# Mutations in a nanobody against a peptidase C39-like domain

The target was a peptidase C39-like domain-containing protein, possibly represented by a single domain. Its site combined loops with strands bearing hydrophobic and charged side chains. The binder was a 117-residue nanobody (VHH).

Target sequence: MFAKATILISALLSATLAYPLFKQCDSAWGNNQLGTSSVTICKAGCLMSSMSMIINDCHKTIDGKASNPGTLNAWLRGHGGYVSGDLFVWGSVAPFGLSFVGFSSNDADIKNHFNQGHAVILNVNKGGHYVLMTGHSSSGYNAEVVKAGIYKRPAGCSSVLATVQSEAFLE

Starting nanobody: QVQLVESGGGLVQSGDSLRLSCTASGRISSLQNVGWYRQAPGKRRELVADIFVDGSTLYADSVKGRFTISRDNTKDTVYLQMNSLKPEDTAVYYCNAGTSGRPRQYWGKGTQVTVSS

In silico complex, binder last:
């Protein structure tokens, strides 16, 4: 019976809820042209792919379809989401209810934004990669964080921003 | 492939100004961001300032109000104007440029800035 087993399941489930996992190089979208440039989503789409997971978690559709790197990439091409071919415009996703707050390079400030329920995209590996922040702890994230881009999320996003060991969801 | 060459470092006294330049071998308008990191002896490298393709900027708290980053796309050069320099600003300063994905990350060889008291 769901009601009383749900109390036990809810305790377990609350520890496991996370953003959807979209691999940047997934065959469904990885070979698609990133923006209008000569590179692919697999090769250079880590920032955009991170954004697609946030939009999906917040249950916002893109032209009536679920958000993923393929659907978001196509939408951004037609809505001012890129400049110079494949350079992501951080404010372009406002129509999905994501308000760009700005950047931070201060670890305490980044964690504070995350704890407020903001979506945080981390720039890591000496600036060479973007990953979605899923949690933090004293031992939770091993990559050197250079900076972060921060979004206020709309109401109704699914992810529980509980402290879980941070993982890079993009390859 | 983009190469980055820094210039303008040197030895100055506390309170002085310096202007660093970072010239790219390719077009800086094709890069997501170009910026400056610094590393002092015994410390980890830290971001100083960044300028993004849309013109937005980011500054470390320790340099806000004293340092200004700017970009000249016609010369493919990014500048760091460093005013009111302090001994704590002593470091090797590195130009860095990024794209929206890996592995396209570019670093200069660095230029030394030394601020004596």
């Amino acid at each position: 019976m769901f009601a009383k087993a749900t109390i036990l399941i809810s305790a377990l489930l609350s520890a496991t809820l996370a953003y959807p996992l979209f691999k940047q190089c997934d065959s469904a979208w990885g070979n698609n042209q990133l923006g209008t440039s000569s590179v692919t989503i697999c090769k250079a789409g880590c920032l955009m792919s991170s954004m697609s997971m946030i939009i999906n978690d917040c249950h916002k559709t893109i032209d009536g379809k679920a958000s993923n790197p393929g659907t978001l990439n196509a939408w951004l091409r037609g809505h001012g989401g890129y400049v110079s071919g494949d350079l992501f415009v951080w404010g372009s996703v406002a129509p999905f209810g994501l308000s760009f707050v700005g950047f931070s390079s201060n670890d305490a400030d980044i964690k504070n934004h995350f704890n407020q329920g903001h979506a945080v995209i981390l720039n890591v590996n000496k600036g060479g990669h973007y990953v979605l922040m899923t949690g933090h702890s004293s031992s939770g994230y091993n990559a050197e964080v250079v900076k972060a881009g921060i979004y206020k999320r709309p109401a109704g996003c699914s992810s529980v921003l509980a402290t879980v060991q941070s993982e890079a969801f993009l390859e | 492939q983009v190469q980055l060459v820094e210039s303008g470092g040197g030895l100055v006294q506390s309170g002085d100004s310096l202007r660093l330049s970072c010239t790219a071998s390719g077009r800086i308008s094709s890069l997501q961001n170009v910026g400056w990191y610094r590393q002092a002896p015994g410390k980890r490298r830290e971001l100083v300032a960044d300028i993004f393709v849309d013109g937005s900027t980011l500054y470390a708290d320790s340099v806000k109000g004293r340092f200004t980053i700017s970009r000249d796309n016609t010369k493919d050069t990014v500048y760091l104007q460093m005013n009111s320099l302090k001994p704590e600003d002593t470091a090797v300063y590195y130009c860095n440029a990024g794209t929206s994905g890996r592995p396209r990350q570019y670093w200069g060889k660095g230029t030394q800035v030394t601020v004596s008291s």

All structures and effects on binding were computed rather than measured. Numbering runs sequentially along each chain and follows no antibody scheme.

In the starting model, binder F52 and L58 lay against target F103 and K147, and binder D50 formed a salt bridge with that lysine. CDR1 met the target loop around S84 and L87, while CDR3 hydrogen-bonded to the backbone of target A44 and D86. Each variant was made from, and compared with, the best design at that point, termed the baseline.

## L31I

With L31I in CDR1, the modelled interface deteriorated sharply. L31 had only grazed target L87, yet the variant could not be placed reliably. Branching nearer the backbone may have disturbed the loop, but the sparse contact did not explain the loss.

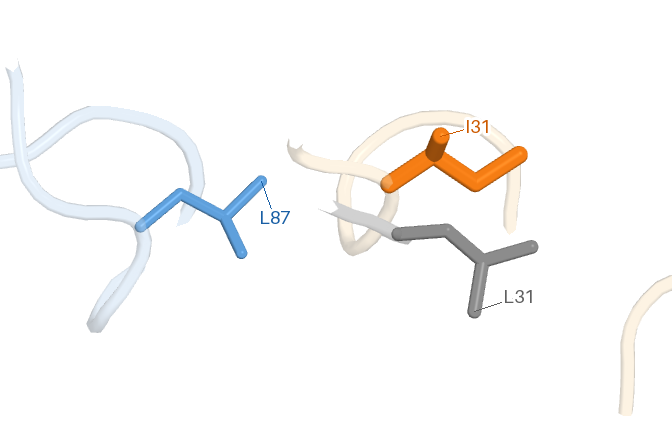
L31I beside target L87, with the old side chain in gray, the new in orange and target residues in blue. Here and below, any dashes link polar atoms that lie close in one sampled model; only those that persist from model to model count as bonds in the text.

## L58R

The CDR2 mutation L58R caused a large deterioration of the modelled interface. Leucine had rested against target F103, S104 and K147, whereas arginine left the binding arrangement uncertain. A long, positive side chain probably suited neither the aromatic ring nor the neighbouring lysine.

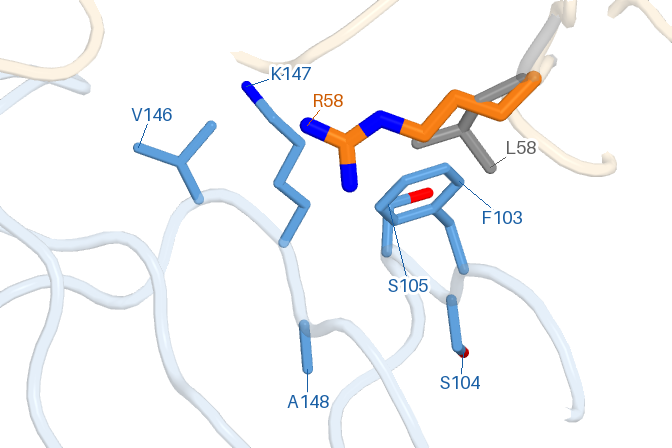
L58R superimposed on the earlier pose, with target F103, S104, S105 and K147.

## F52Y/R102Q

The modelled interface improved with F52Y/R102Q, which became the baseline. In CDR2, Y52 preserved the packing against target F103 and K147 and added a hydrogen bond to K147. In CDR3, R102 had skimmed target K43, A44 and G128, while Q102 settled against K43. Binder L58 also gained contact with target S105.

Both the added hydroxyl and the removal of a positive charge beside a lysine could have helped, but their contributions were not separated.

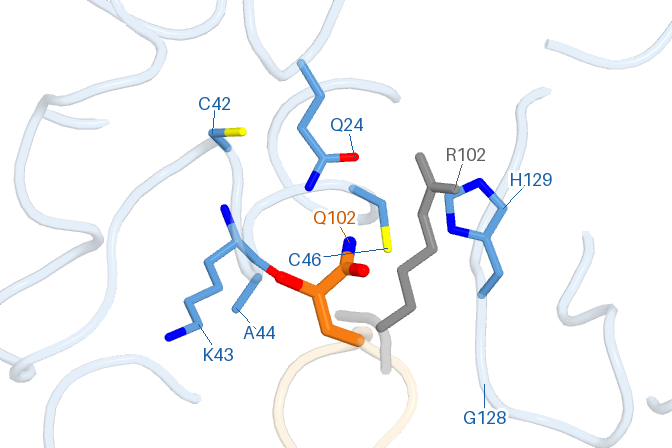
R102Q among target residues including K43, A44 and G128.

## Y52Q/V53L

Combining Y52Q and V53L in CDR2 made the modelled interface deteriorate markedly. Y52 had engaged target F103 and K147, and V53 had fitted against target V83 and L87; the variant had no dependable placement. Loss of the aromatic ring or crowding by the larger leucine could have been responsible.

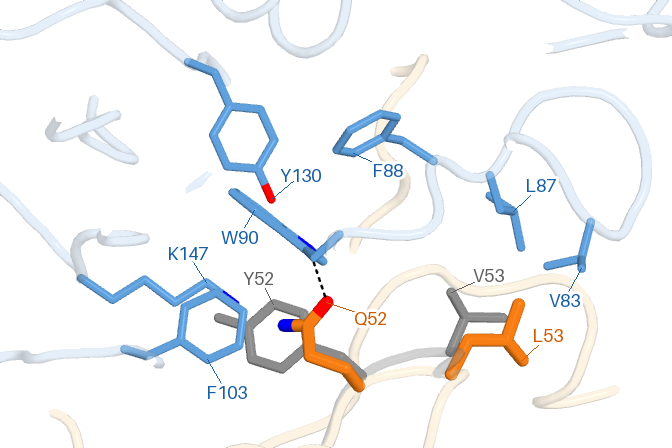
Y52Q/V53L with target V83, L87, F103 and K147.

## G101M/Q102T

A large deterioration of the modelled interface followed G101M/Q102T in CDR3. G101 had lightly contacted target A44, C46, G128 and Y130, and Q102 had leaned on target K43. The new contacts were too uncertain to interpret. The shorter, branched threonine may have lost the lysine contact, or methionine may have altered the loop.

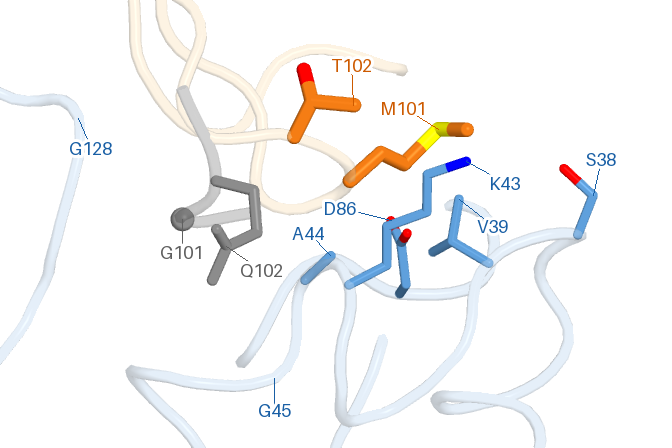
G101M/Q102T overlaid on the earlier pose, near target V39, K43, A44 and G128.

## Y52F/L58I

The modelled interface deteriorated severely with Y52F/L58I in CDR2, and no convincing complex emerged. Y52F removed the hydroxyl that had bonded to target K147, while L58I reshaped a side chain lying across target F103, S104, S105 and K147. Because the starting design had accommodated F52, isoleucine was the likelier cause, although it was not tested alone.

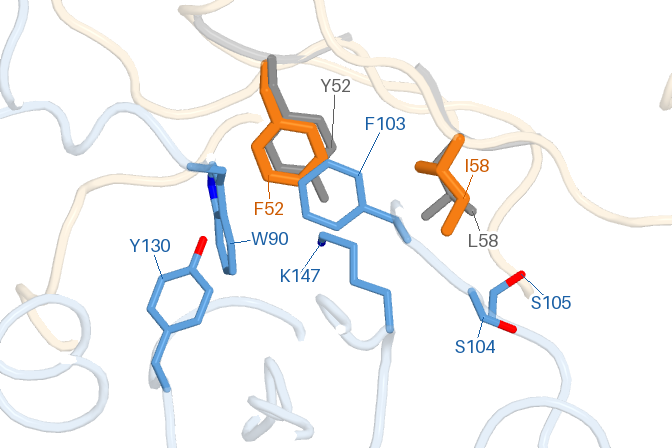
Y52F/L58I with target F103, S104, S105 and K147.

## S29E

S29E in CDR1 led the modelled interface to deteriorate. Both residues hydrogen-bonded through their backbone to target S84, so the contacts offered no explanation. A negative charge may have been unfavorable near the loop carrying target D86.

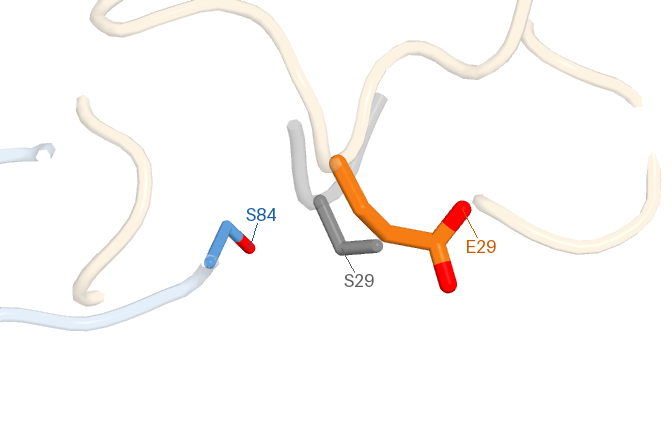
S29E next to target S84.

## S30P/Y59H

With S30P in CDR1 and Y59H in CDR2, the modelled interface deteriorated greatly. S30 had made glancing contact with target S84 and L87, as had Y59 with target S105, and the variant's orientation was unresolved. Proline may have constrained CDR1 unfavorably, or histidine may have supported CDR2 less well.

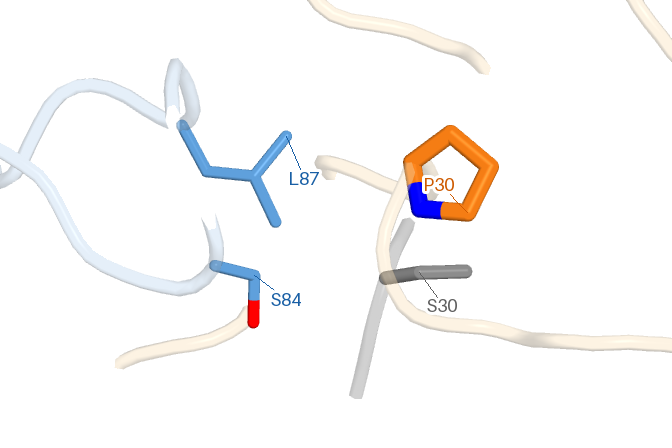
S30P mapped onto the earlier pose, beside target S84 and L87.

## Q32D/S100T

Q32D/S100T produced a steep deterioration of the modelled interface. In CDR1, Q32 had contacted target L87 and hydrogen-bonded to the backbone of target F88. In CDR3, S100 had brushed target L34, A44, L47, D86 and L87. No reliable arrangement was found for the variant. Aspartate may have been too short for the backbone bond or poorly suited to a hydrophobic neighbour, and threonine's extra methyl may have caused crowding.

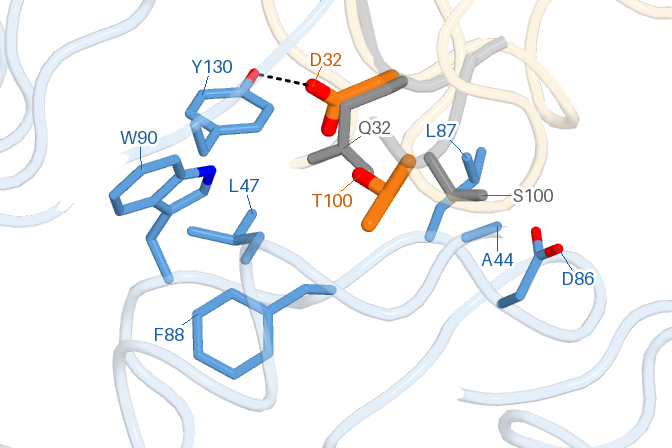
Q32D/S100T with target A44, D86, L87, F88 and Y130.

## S56N

S56N in CDR2 improved the modelled interface and was carried forward. Serine had scarcely reached target F103, whereas asparagine lay against both target F100 and F103. Binder Y52 also gained packing with target W90, and binder D54 a hydrogen bond to the W90 backbone. The larger, planar amide probably filled space beside the aromatic rings and helped seat the loop.

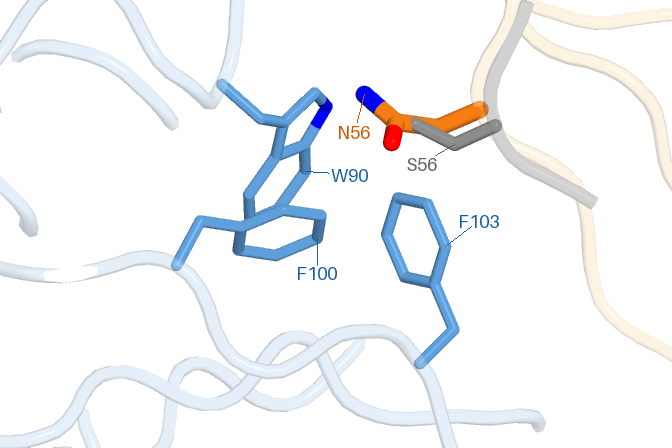
S56N with target W90, F100 and F103.

## T57I

The modelled interface improved with T57I in CDR2, and this mutation joined the baseline. Both threonine and isoleucine made only marginal contact with target F103, leaving the gain unexplained by direct packing. An indirect effect on the loop's conformation was possible.

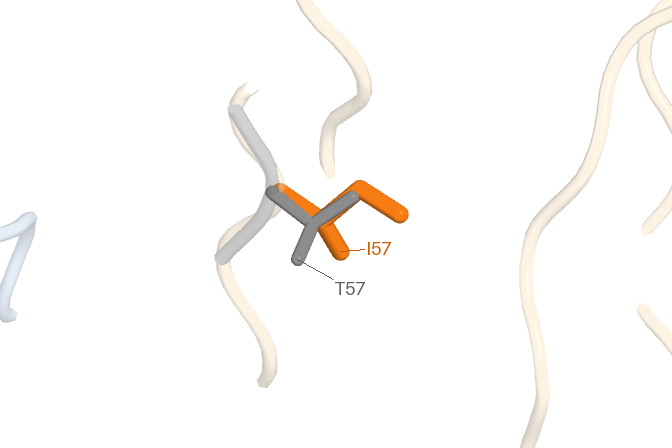
T57I, with no target residue near enough to be drawn.

## G101Y

G101Y in CDR3 left the modelled interface essentially unchanged and was not retained. A faint contact with target A44 gave way to a faint one with target V39. The position thus accepted a large residue without benefit, suggesting that bulk alone had not caused the G101M/Q102T result.

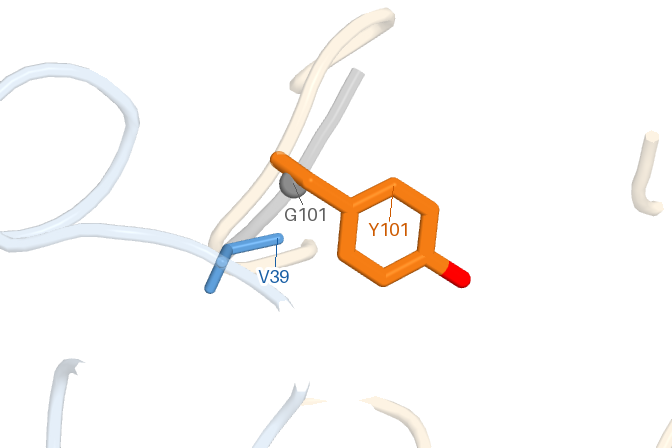
G101Y near target V39.

## S29L/L31F

With S29L/L31F in CDR1, the modelled interface held steady, and the baseline was kept. L29 preserved the backbone hydrogen bond to target S84, and F31, like leucine, only skirted target L87. This tolerance suggested that charge in S29E and branching in L31I had mattered more than size.

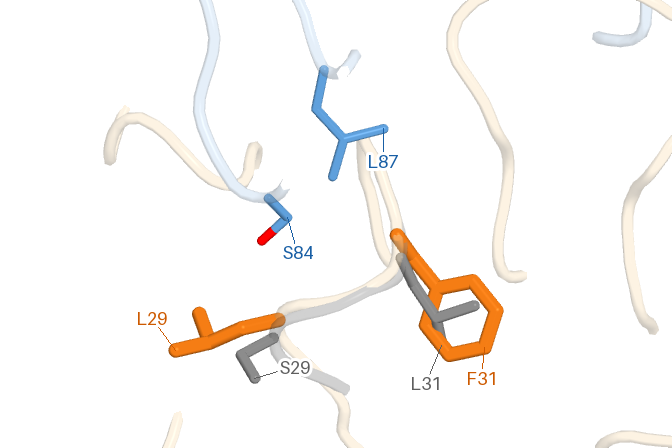
S29L/L31F with target S84 and L87.

## N56D

N56D in CDR2 made the modelled interface deteriorate sharply. Aspartate kept contact with target F103 but lost target F100. Binder Y52 lost its packing with target W90 and a hydrogen bond to target Y130, and binder D54 parted from target V89. Since aspartate and asparagine are similar in size, the likely cause was negative charge beside the aromatic patch and binder D54, or loss of the amide's hydrogen-bond donor.

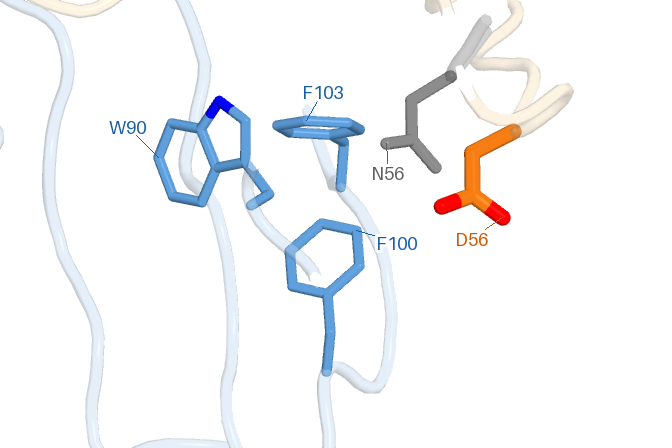
N56D with target W90, F100 and F103.

## I57L

Little changed in the modelled interface with I57L in CDR2, so isoleucine remained. Both residues were at the edge of contact with target F103, and the exact shape of this hydrophobic side chain appeared unimportant.

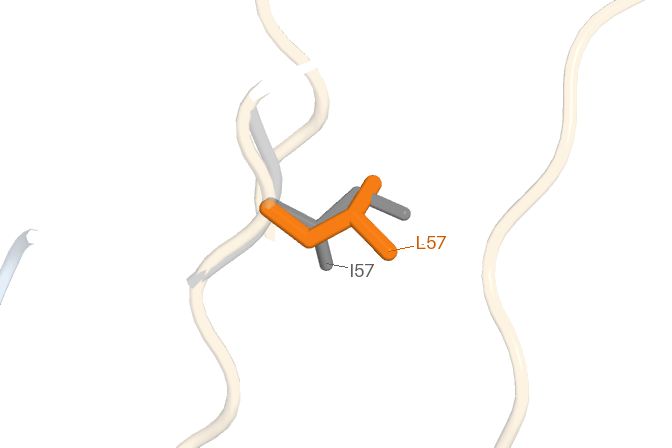
I57L, with no target residue within drawing distance.

## Final design

The best design carried F52Y/S56N/T57I/R102Q. Its modelled interface was greatly improved over the start and was predicted with confidence.

Final nanobody: QVQLVESGGGLVQSGDSLRLSCTASGRISSLQNVGWYRQAPGKRRELVADIYVDGNILYADSVKGRFTISRDNTKDTVYLQMNSLKPEDTAVYYCNAGTSGQPRQYWGKGTQVTVSS

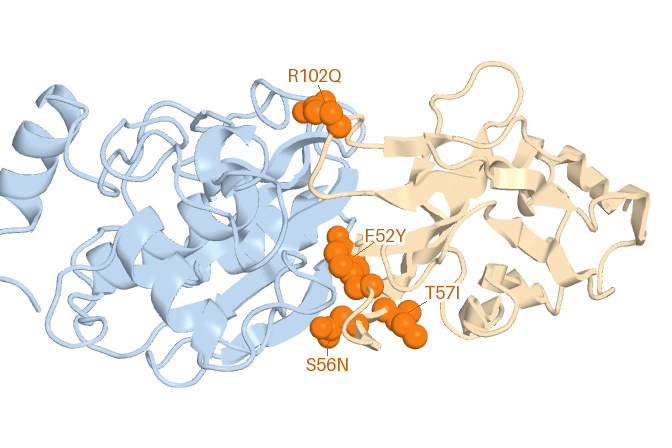
The final complex, with the target in pale blue, the binder in pale orange and the mutated side chains as orange spheres.

## What the target wanted from a binder

The predictions favored a CDR2 fitted against target W90, F100, F103 and K147. On the binder, this meant a hydrogen-bonding aromatic at 52, a neutral amide at 56, isoleucine or leucine at 57, and leucine at 58. Binder V53 covered target V83 and L87, D54 held the backbone of target W90, and D50 paired with target K147, although neither aspartate was varied. Outside CDR2, binder Q32 and S100 supplied hydrogen bonds to target Y130 and D86, respectively. Glutamine at 102 was favored together with Y52, but its own contribution remained unknown.

The predictions disfavored negative charge at binder positions 29 and 56, arginine at 58 and isoleucine at 31. Y52Q/V53L, Y52F/L58I, G101M/Q102T, S30P/Y59H and Q32D/S100T were disfavored as pairs. Some larger uncharged residues were tolerated at 29, 31 and 101, but brought no predicted gain in binding.